# Side-chain swaps in a nanobody against a RelE/ParE family toxin

A phenylalanine on the target's first strand stands out in a site otherwise made largely of charged residues and a patch of aliphatic ones. The target is a type II toxin-antitoxin system RelE/ParE family toxin from Candidatus Uhrbacteria, and the binder is a 115-residue nanobody. Nobody measured binding here: all structures and outcomes are computed predictions.

Target: MFQVFISDDAGEFVRSLPKDAREKMKDIFRALQFYPQTKHLRMKKLTGQEVFRIRVGRYRILCEIDGKMCRIDINAINDRKDVYR

Starting nanobody: QVQLVESGGALVQPGGSLRLSCAASGFTVSKKNMRWYRQAPGKEREWVAGMYVKNNVISYEDSVKGRFTISRDDARNTVYLQMNSLKPEDTAVYYCNVIIGQLYWGQGTQVTVSS

Modelled complex:
């Protein structure tokens, strides 16, 4: 079972979300503990990288997955309008 | 704003050593996950080493383990990759990266190990 670590930046972002979006993010983080059994998630490995993007409505999660250490680091969460971010 | 600048790449003989630097600006390196990647001609970028803030973990790709060491200097806001016992297979452009809202890469520094 994978351990999910939330960066300070990602944690701050989640706390700022409306309640429904915040609860959906928490559900995603719980589901990630069962990686690679995550077919229901819209996950894409970025080409040539150990970084994954997960789409959650208008939001995008960027995370790293280390299979040897069984850890997932949630590095960033942003709005699809990442031009202003 | 966020900027990463790699340096230290050079031509070296097999068995030689190099230290690469990744000078960061716009953020504090000790507070973000920092990673080194490399890309040989015609190949995809491959992960080499990472420093992970949560639980202070350092991890390496198997082929460099024991030969490469990632470290940082907080006063200079710089991450290093010490590369020892270099092999021709280590020839690549080396990049550092960070994720702050989005993925940022440096321009890369060329390492060539030639017999």
């Amino acid at each position: 079972m994978f351990q999910v670590f939330i960066s300070d930046d990602a944690g701050e972002f989640v706390r700022s979300l409306p309640k429904d979006a915040r609860e959906k993010m928490k559900d995603i983080f719980r589901a990630l503990q069962f990686y690679p059994q995550t077919k229901h998630l819209r996950m894409k490995k970025l080409t040539g990288q150990e970084v994954f993007r997960i789409r959650v409505g208008r939001y995008r999660i960027l995370c790293e997955i280390d299979g040897k250490m069984c850890r997932i680091d949630i590095n960033a969460i942003n709005d699809r309008k990442d031009v202003y971010r | 704003q966020v900027q990463l600048v790699e340096s230290g790449g050079a031509l070296v003989q097999p068995g030689g050593s190099l230290r690469l630097s990744c000078a960061a600006s716009g953020f504090t390196v000790s507070k973000k996950n920092m990673r080194w990647y490399r890309q040989a001609p015609g190949k995809e970028r491959e992960w080499v080493a990472g420093m992970y803030v949560k639980n202070n973990v350092i991890s390496y790709e198997d082929s460099v383990k024991g030969r490469f060491t990632i470290s940082r200097d907080d006063a200079r806001n710089t991450v290093y990759l010490q590369m020892n016992s270099l092999k021709p297979e280590d020839t690549a452009v080396y990049y550092c990266n960070v994720i702050i809202g989005q993925l940022y890469w440096g321009q890369g520094t060329q390492v060539t190990v030639s017999s």

Numbering runs sequentially along each chain, not by an antibody scheme. Swaps are always in the nanobody, and each variant is built on and compared with the incumbent, the best design so far.

## 1. K54G, V57A and I99P

In CDR2, K54 lies against target F5 and S7, forms a salt bridge with D8, and hydrogen-bonds to the I6 backbone and, through its own backbone, to R71. V57 rests on target M69 and R71, while I99 in CDR3 covers V51, L62 and N75.

The variant ranks far lower, with no reliable binding geometry. Stripping side-chain contacts from both loops probably costs too much.

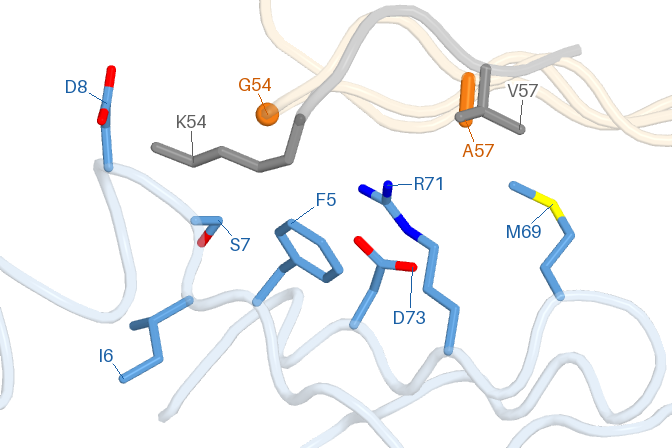
K54G and V57A near target F5, D8, M69 and R71, with old side chains gray, new ones orange and target residues blue. Throughout, dashed lines are the polar contacts of just the one model drawn; only those that persist from model to model count as bonds in the text.

## 2. N33D, Y52F and K54E

N33 in CDR1 hydrogen-bonds to target E64, Y52 in CDR2 grazes E64, R71 and D73, and K54 pairs with D8.

These swaps are predicted to destabilize the complex severely, leaving its arrangement uncertain. Two new carboxylates facing acidic target residues suggest repulsion, though no swap is isolated.

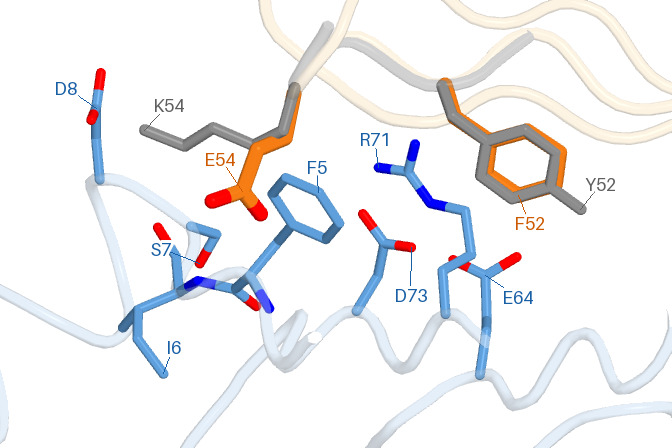
K54E and Y52F overlaid on the incumbent's pose, near target D8, E64, R71 and D73.

## 3. K32N, N33L and I99M

K32 in CDR1 forms a salt bridge with target D9, N33 bonds to E64, and I99 sits on the aliphatic patch.

The trio comes out far behind in the prediction, which cannot place the nanobody with confidence. Losing a charge pair and a hydrogen-bond donor could explain it, as could methionine's different shape.

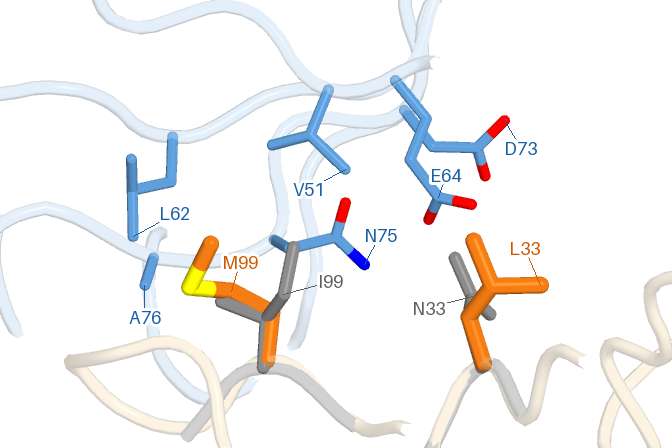
I99M and N33L overlaid on the incumbent's pose, near target V51, L62, E64 and N75.

## 4. N33L and L103N

N33 donates its hydrogen bond to target E64, while L103 in CDR3 only brushes L46, Q49 and L62.

The modelled interaction gets much weaker, and no dependable pose emerges. Each swap plausibly mismatches its surroundings, putting a hydrocarbon beside a carboxylate and an amide beside leucines.

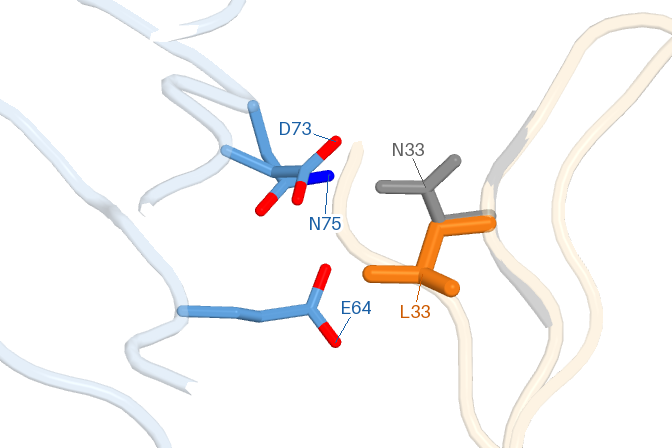
N33L overlaid on the incumbent's pose, near target E64, D73 and N75.

## 5. K54T, G101Y and L103M

K54 reaches across target F5 to D8, the backbone of G101 in CDR3 hydrogen-bonds to N78, and L103 makes only light contact.

This set is expected to hurt badly, and the docking is unresolved. Threonine cannot replace lysine's charge or reach, and tyrosine may crowd the glycine's position.

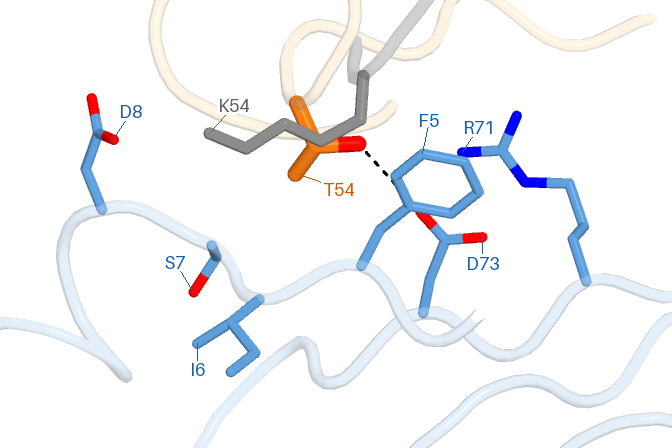
K54T near target F5, I6, S7 and D8.

## 6. Y52S and N55V

Both sit in CDR2, where Y52 skims target E64, R71 and D73, and N55 leans on F5.

The pair ranks much lower and has no trustworthy pose. Such modest contacts do not readily explain that; perhaps these residues support the loop's shape.

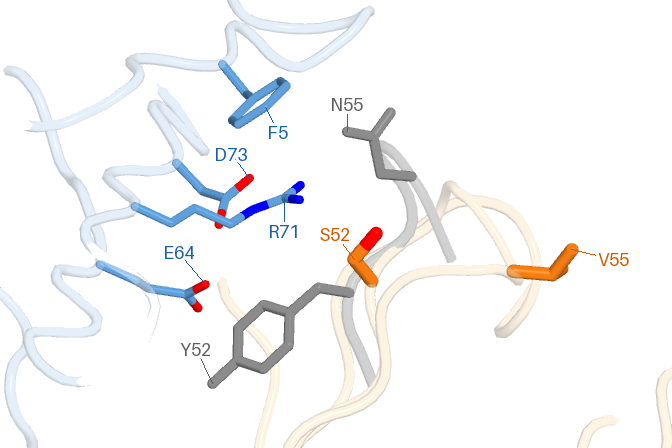
Y52S and N55V near target F5, E64, R71 and D73.

## 7. L103F

L103 hovers at the edge of target L46, Q49 and L62.

The swap comes out behind in the prediction. F103 does settle against target L46, V51 and L62, but nanobody N33 loses its bond to E64. The larger ring may gain local packing by nudging the rest of the interface out of register.

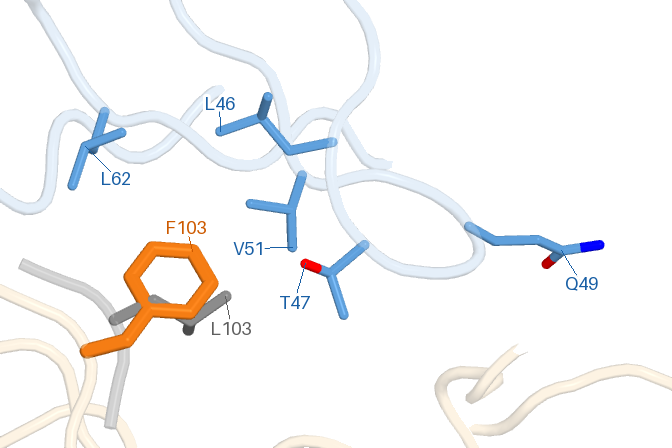
L103F near target L46, Q49, V51 and L62.

## 8. K32Y

K32 pairs its charge with D9, on a target helix.

Tyrosine is predicted to stabilize the complex, and this variant becomes the incumbent. Y32 both hydrogen-bonds to D9 and lies against it. A fairly rigid side chain offering surface as well as a donor seems to suit this aspartate better than a flexible cation.

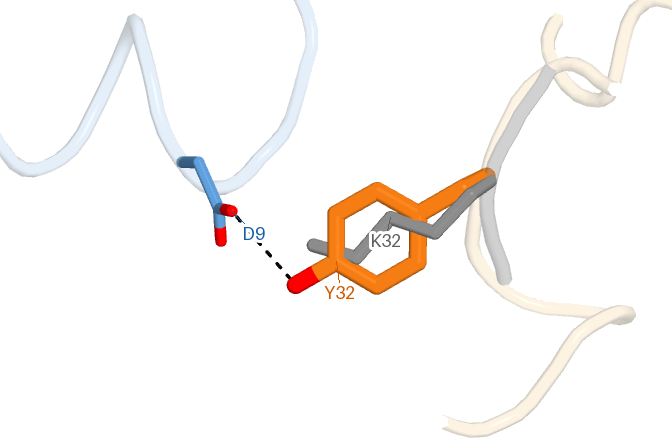
K32Y beside target D9.

## 9. R35Y, Y52R and K54E

R35 in CDR1 lies along target E64 in a salt bridge, Y52 now touches M69, and K54 pairs with D8.

The variant ranks far below the incumbent. Y35 hydrogen-bonds to E64, and R52 gains salt bridges to D66 and D73 but approaches the like-charged R71. E54 keeps only its F5 and R71 contacts, while nanobody N33 and N55 release E64 and F5. The new charge pairs apparently cannot repay these losses.

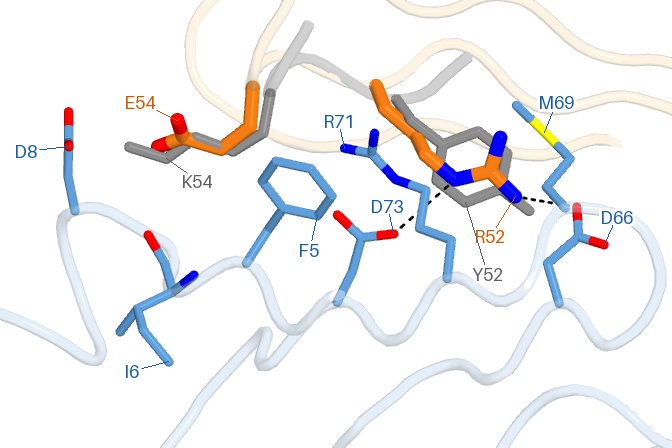
K54E and Y52R near target F5, D8, D66, R71 and D73.

## 10. V53P and L103I

V53 in CDR2 has no consistent target contact, and L103 is only marginally engaged.

Together the swaps are expected to hurt a great deal. P53 stays off the target, I103 meets V51, and nanobody I99 picks up E64. However, N33 loses E64 and framework Y37 loses Q49 and E50. Proline may distort CDR2 and shift the binder.

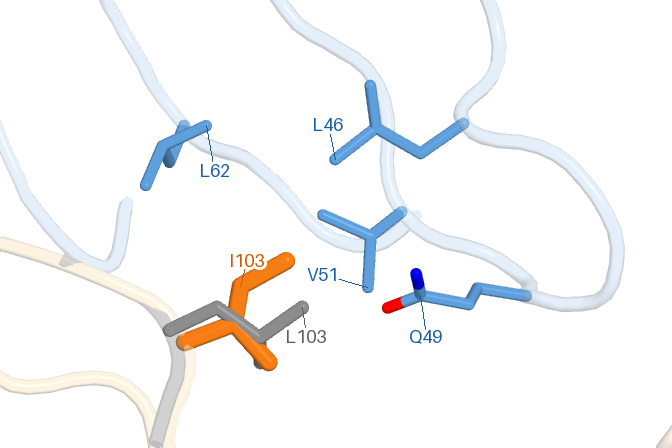
L103I near target L46, Q49, V51 and L62.

## 11. K54H and I99L

K54 spans target F5 to D8, and I99 covers V51, L62 and N75.

The modelled interaction weakens sharply, with no clear placement. Histidine is shorter than lysine and mostly neutral, so it probably serves D8 poorly, though leucine's different branching may also matter.

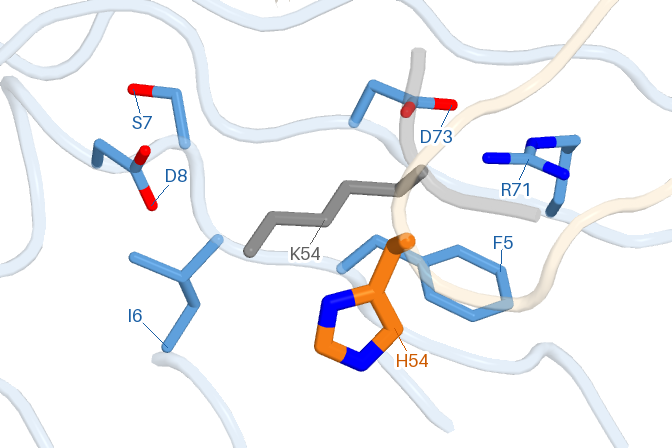
K54H near target F5, I6, S7 and D8.

## 12. N33F

In the incumbent, N33 hydrogen-bonds to both target E64 and D73.

This lone swap is predicted to destabilize the complex greatly, and no credible pose remains. A bulky ring without a donor likely cannot fit between the carboxylates, consistent with both earlier N33L variants.

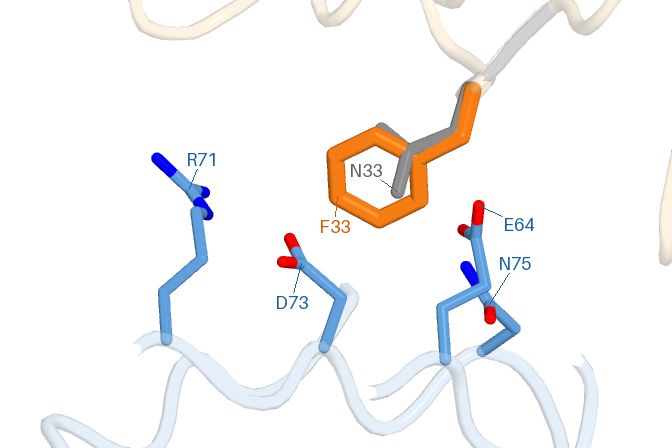
N33F overlaid on the incumbent's pose, near target E64, R71, D73 and N75.

## 13. V57T and L103I

V57 rests against target M69, and L103 skirts L46, Q49 and L62.

The pair comes out ahead in the prediction and is carried forward. T57, similar in shape to valine, hydrogen-bonds to target R71, while I103 remains loosely engaged. The new bond is a plausible but unisolated cause. Since L103I is acceptable here, V53P looks the likelier culprit in variant 10.

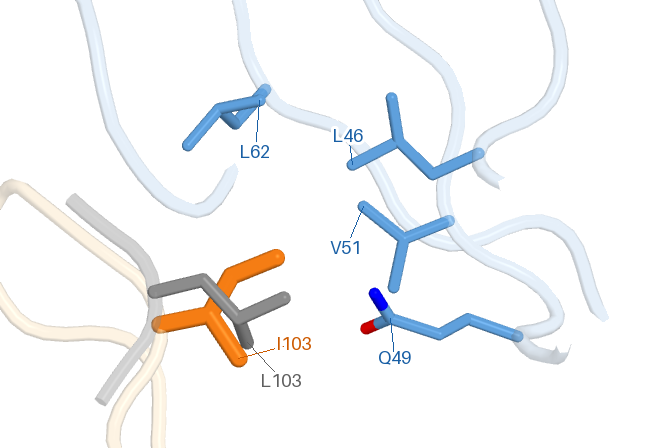
L103I beside target L46, Q49, V51 and L62.

## 14. K54Q

K54 still contacts target F5, I6, S7, D8 and R71.

Glutamine ranks far lower. Q54 retains F5, I6 and R71 but gives up S7 and the D8 salt bridge. Elsewhere, nanobody N33, Y37 and E44 lose their links to target D73, E50 and G48, respectively. This single swap suggests that lysine's charge and reach anchor the whole pose.

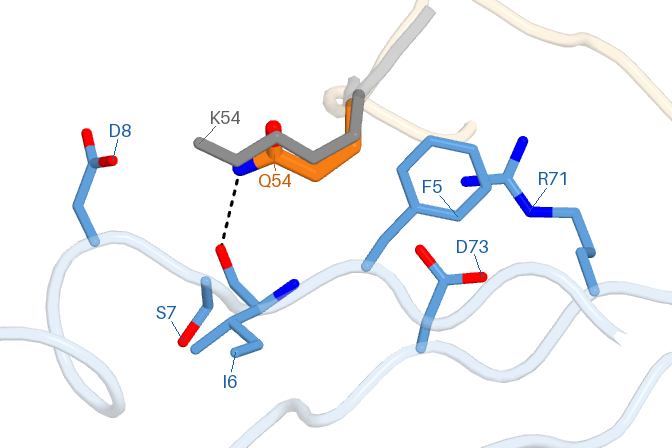
K54Q near target F5, I6, S7 and D8.

## 15. T28A, N55E and I100V

T28 in CDR1 has no lasting target contact, N55 touches target F5, and I100 in CDR3 grazes D9.

The modelled interaction gets stronger, so all three swaps join the incumbent. E55 still lies against F5, while A28 and V100 make no regular contact. These contacts do not explain the gain, and no swap can be singled out.

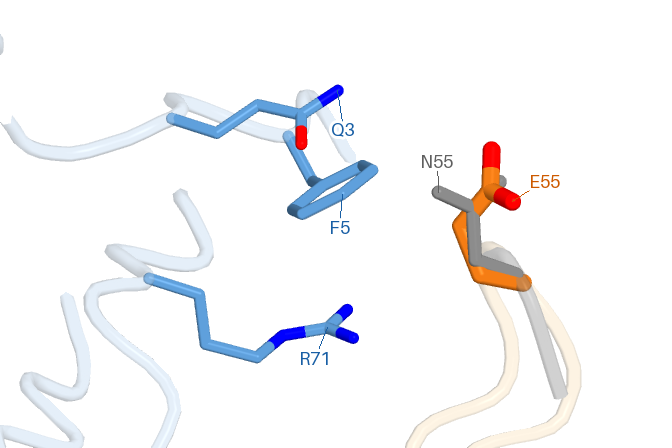
N55E near target Q3, F5 and R71.

## 16. R35Q and K54Y

R35 and K54 form salt bridges with target E64 and D8, respectively.

Replacing both is expected to hurt substantially. Q35 and Y54 hydrogen-bond to those same acids, and Y54 lies against F5 and I6. Target E64 also trades contact with nanobody Y52 for I99. Neutral donors appear to be poor substitutes for this pair of charges.

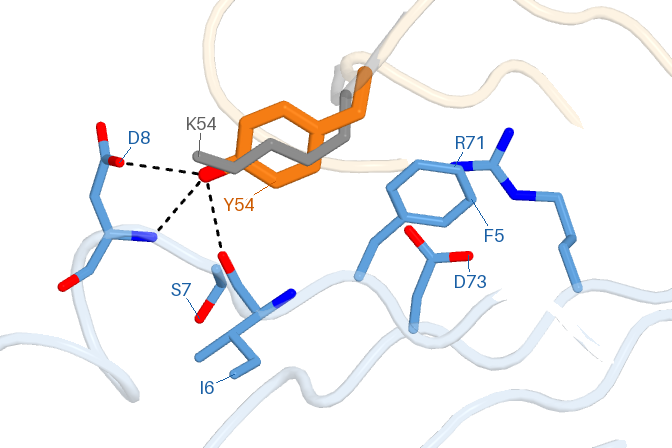
K54Y near target F5, I6, S7 and D8.

## 17. Q102T

Q102 in CDR3 makes only glancing contact with target L62.

The variant ranks about level, and the incumbent stays. T102 is just as peripheral, so this side chain probably contributes little.

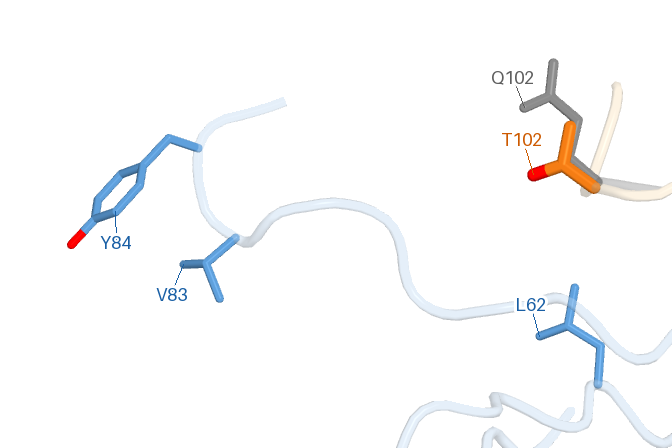
Q102T near target L62, V83 and Y84.

## 18. T57S

T57 hydrogen-bonds to target R71.

The modelled interaction is essentially unchanged, and threonine is retained. S57 keeps the bond, and both it and nanobody Y52 touch target M69. The hydroxyl seems to matter more than the methyl.

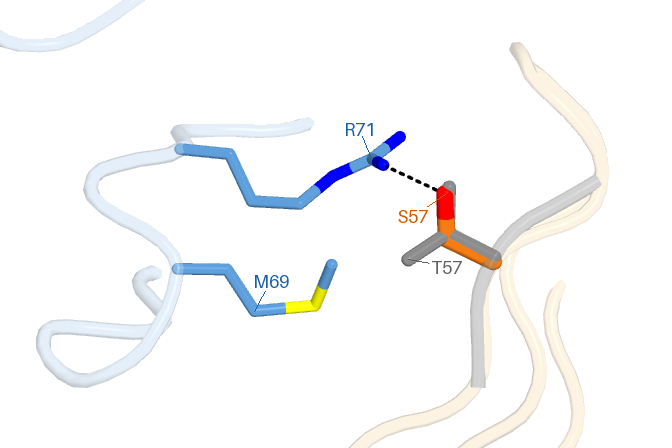
T57S near target M69 and R71.

## The resulting design

The best design is variant 15, carrying T28A, K32Y, N55E, V57T, I100V and L103I. It ranks far above the start, and its interface is predicted with confidence.

Final sequence: QVQLVESGGALVQPGGSLRLSCAASGFAVSKYNMRWYRQAPGKEREWVAGMYVKENTISYEDSVKGRFTISRDDARNTVYLQMNSLKPEDTAVYYCNVIVGQIYWGQGTQVTVSS

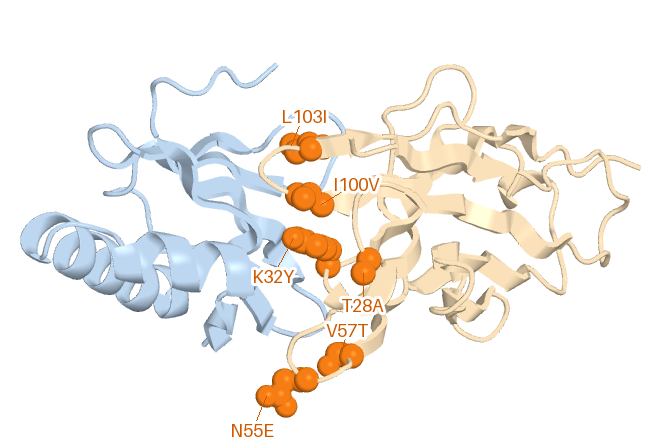
The final complex, with the target pale blue, the nanobody pale orange and side chains differing from the start as orange spheres.

## What this target wants

The predictions favor a binder that meets the target's acids with well-placed charges and donors. Nanobody position 54 wants lysine, lying across target F5 and pairing with D8. Position 33 wants a small polar donor, and N33 bonds to target D73 in the final model. Tyrosine at 32 suits target D9. R35 is worth keeping against target E64, although it was only replaced in combinations.

At 57, a small hydroxyl side chain complements target R71. Y52 and S59 hydrogen-bond to target D66, while I99 supplies aliphatic contact with V51 and the G101 backbone bonds to N78. The framework contributes too: Y37, R45, W47 and W105 meet the target's G48 to E50 loop, and D62 pairs with K68.

The predictions disfavor neutral or acidic replacements at 54, hydrophobic residues at 33, phenylalanine at 103 and probably proline at 53. A new local contact is not expected to help when it costs established hydrogen bonds elsewhere.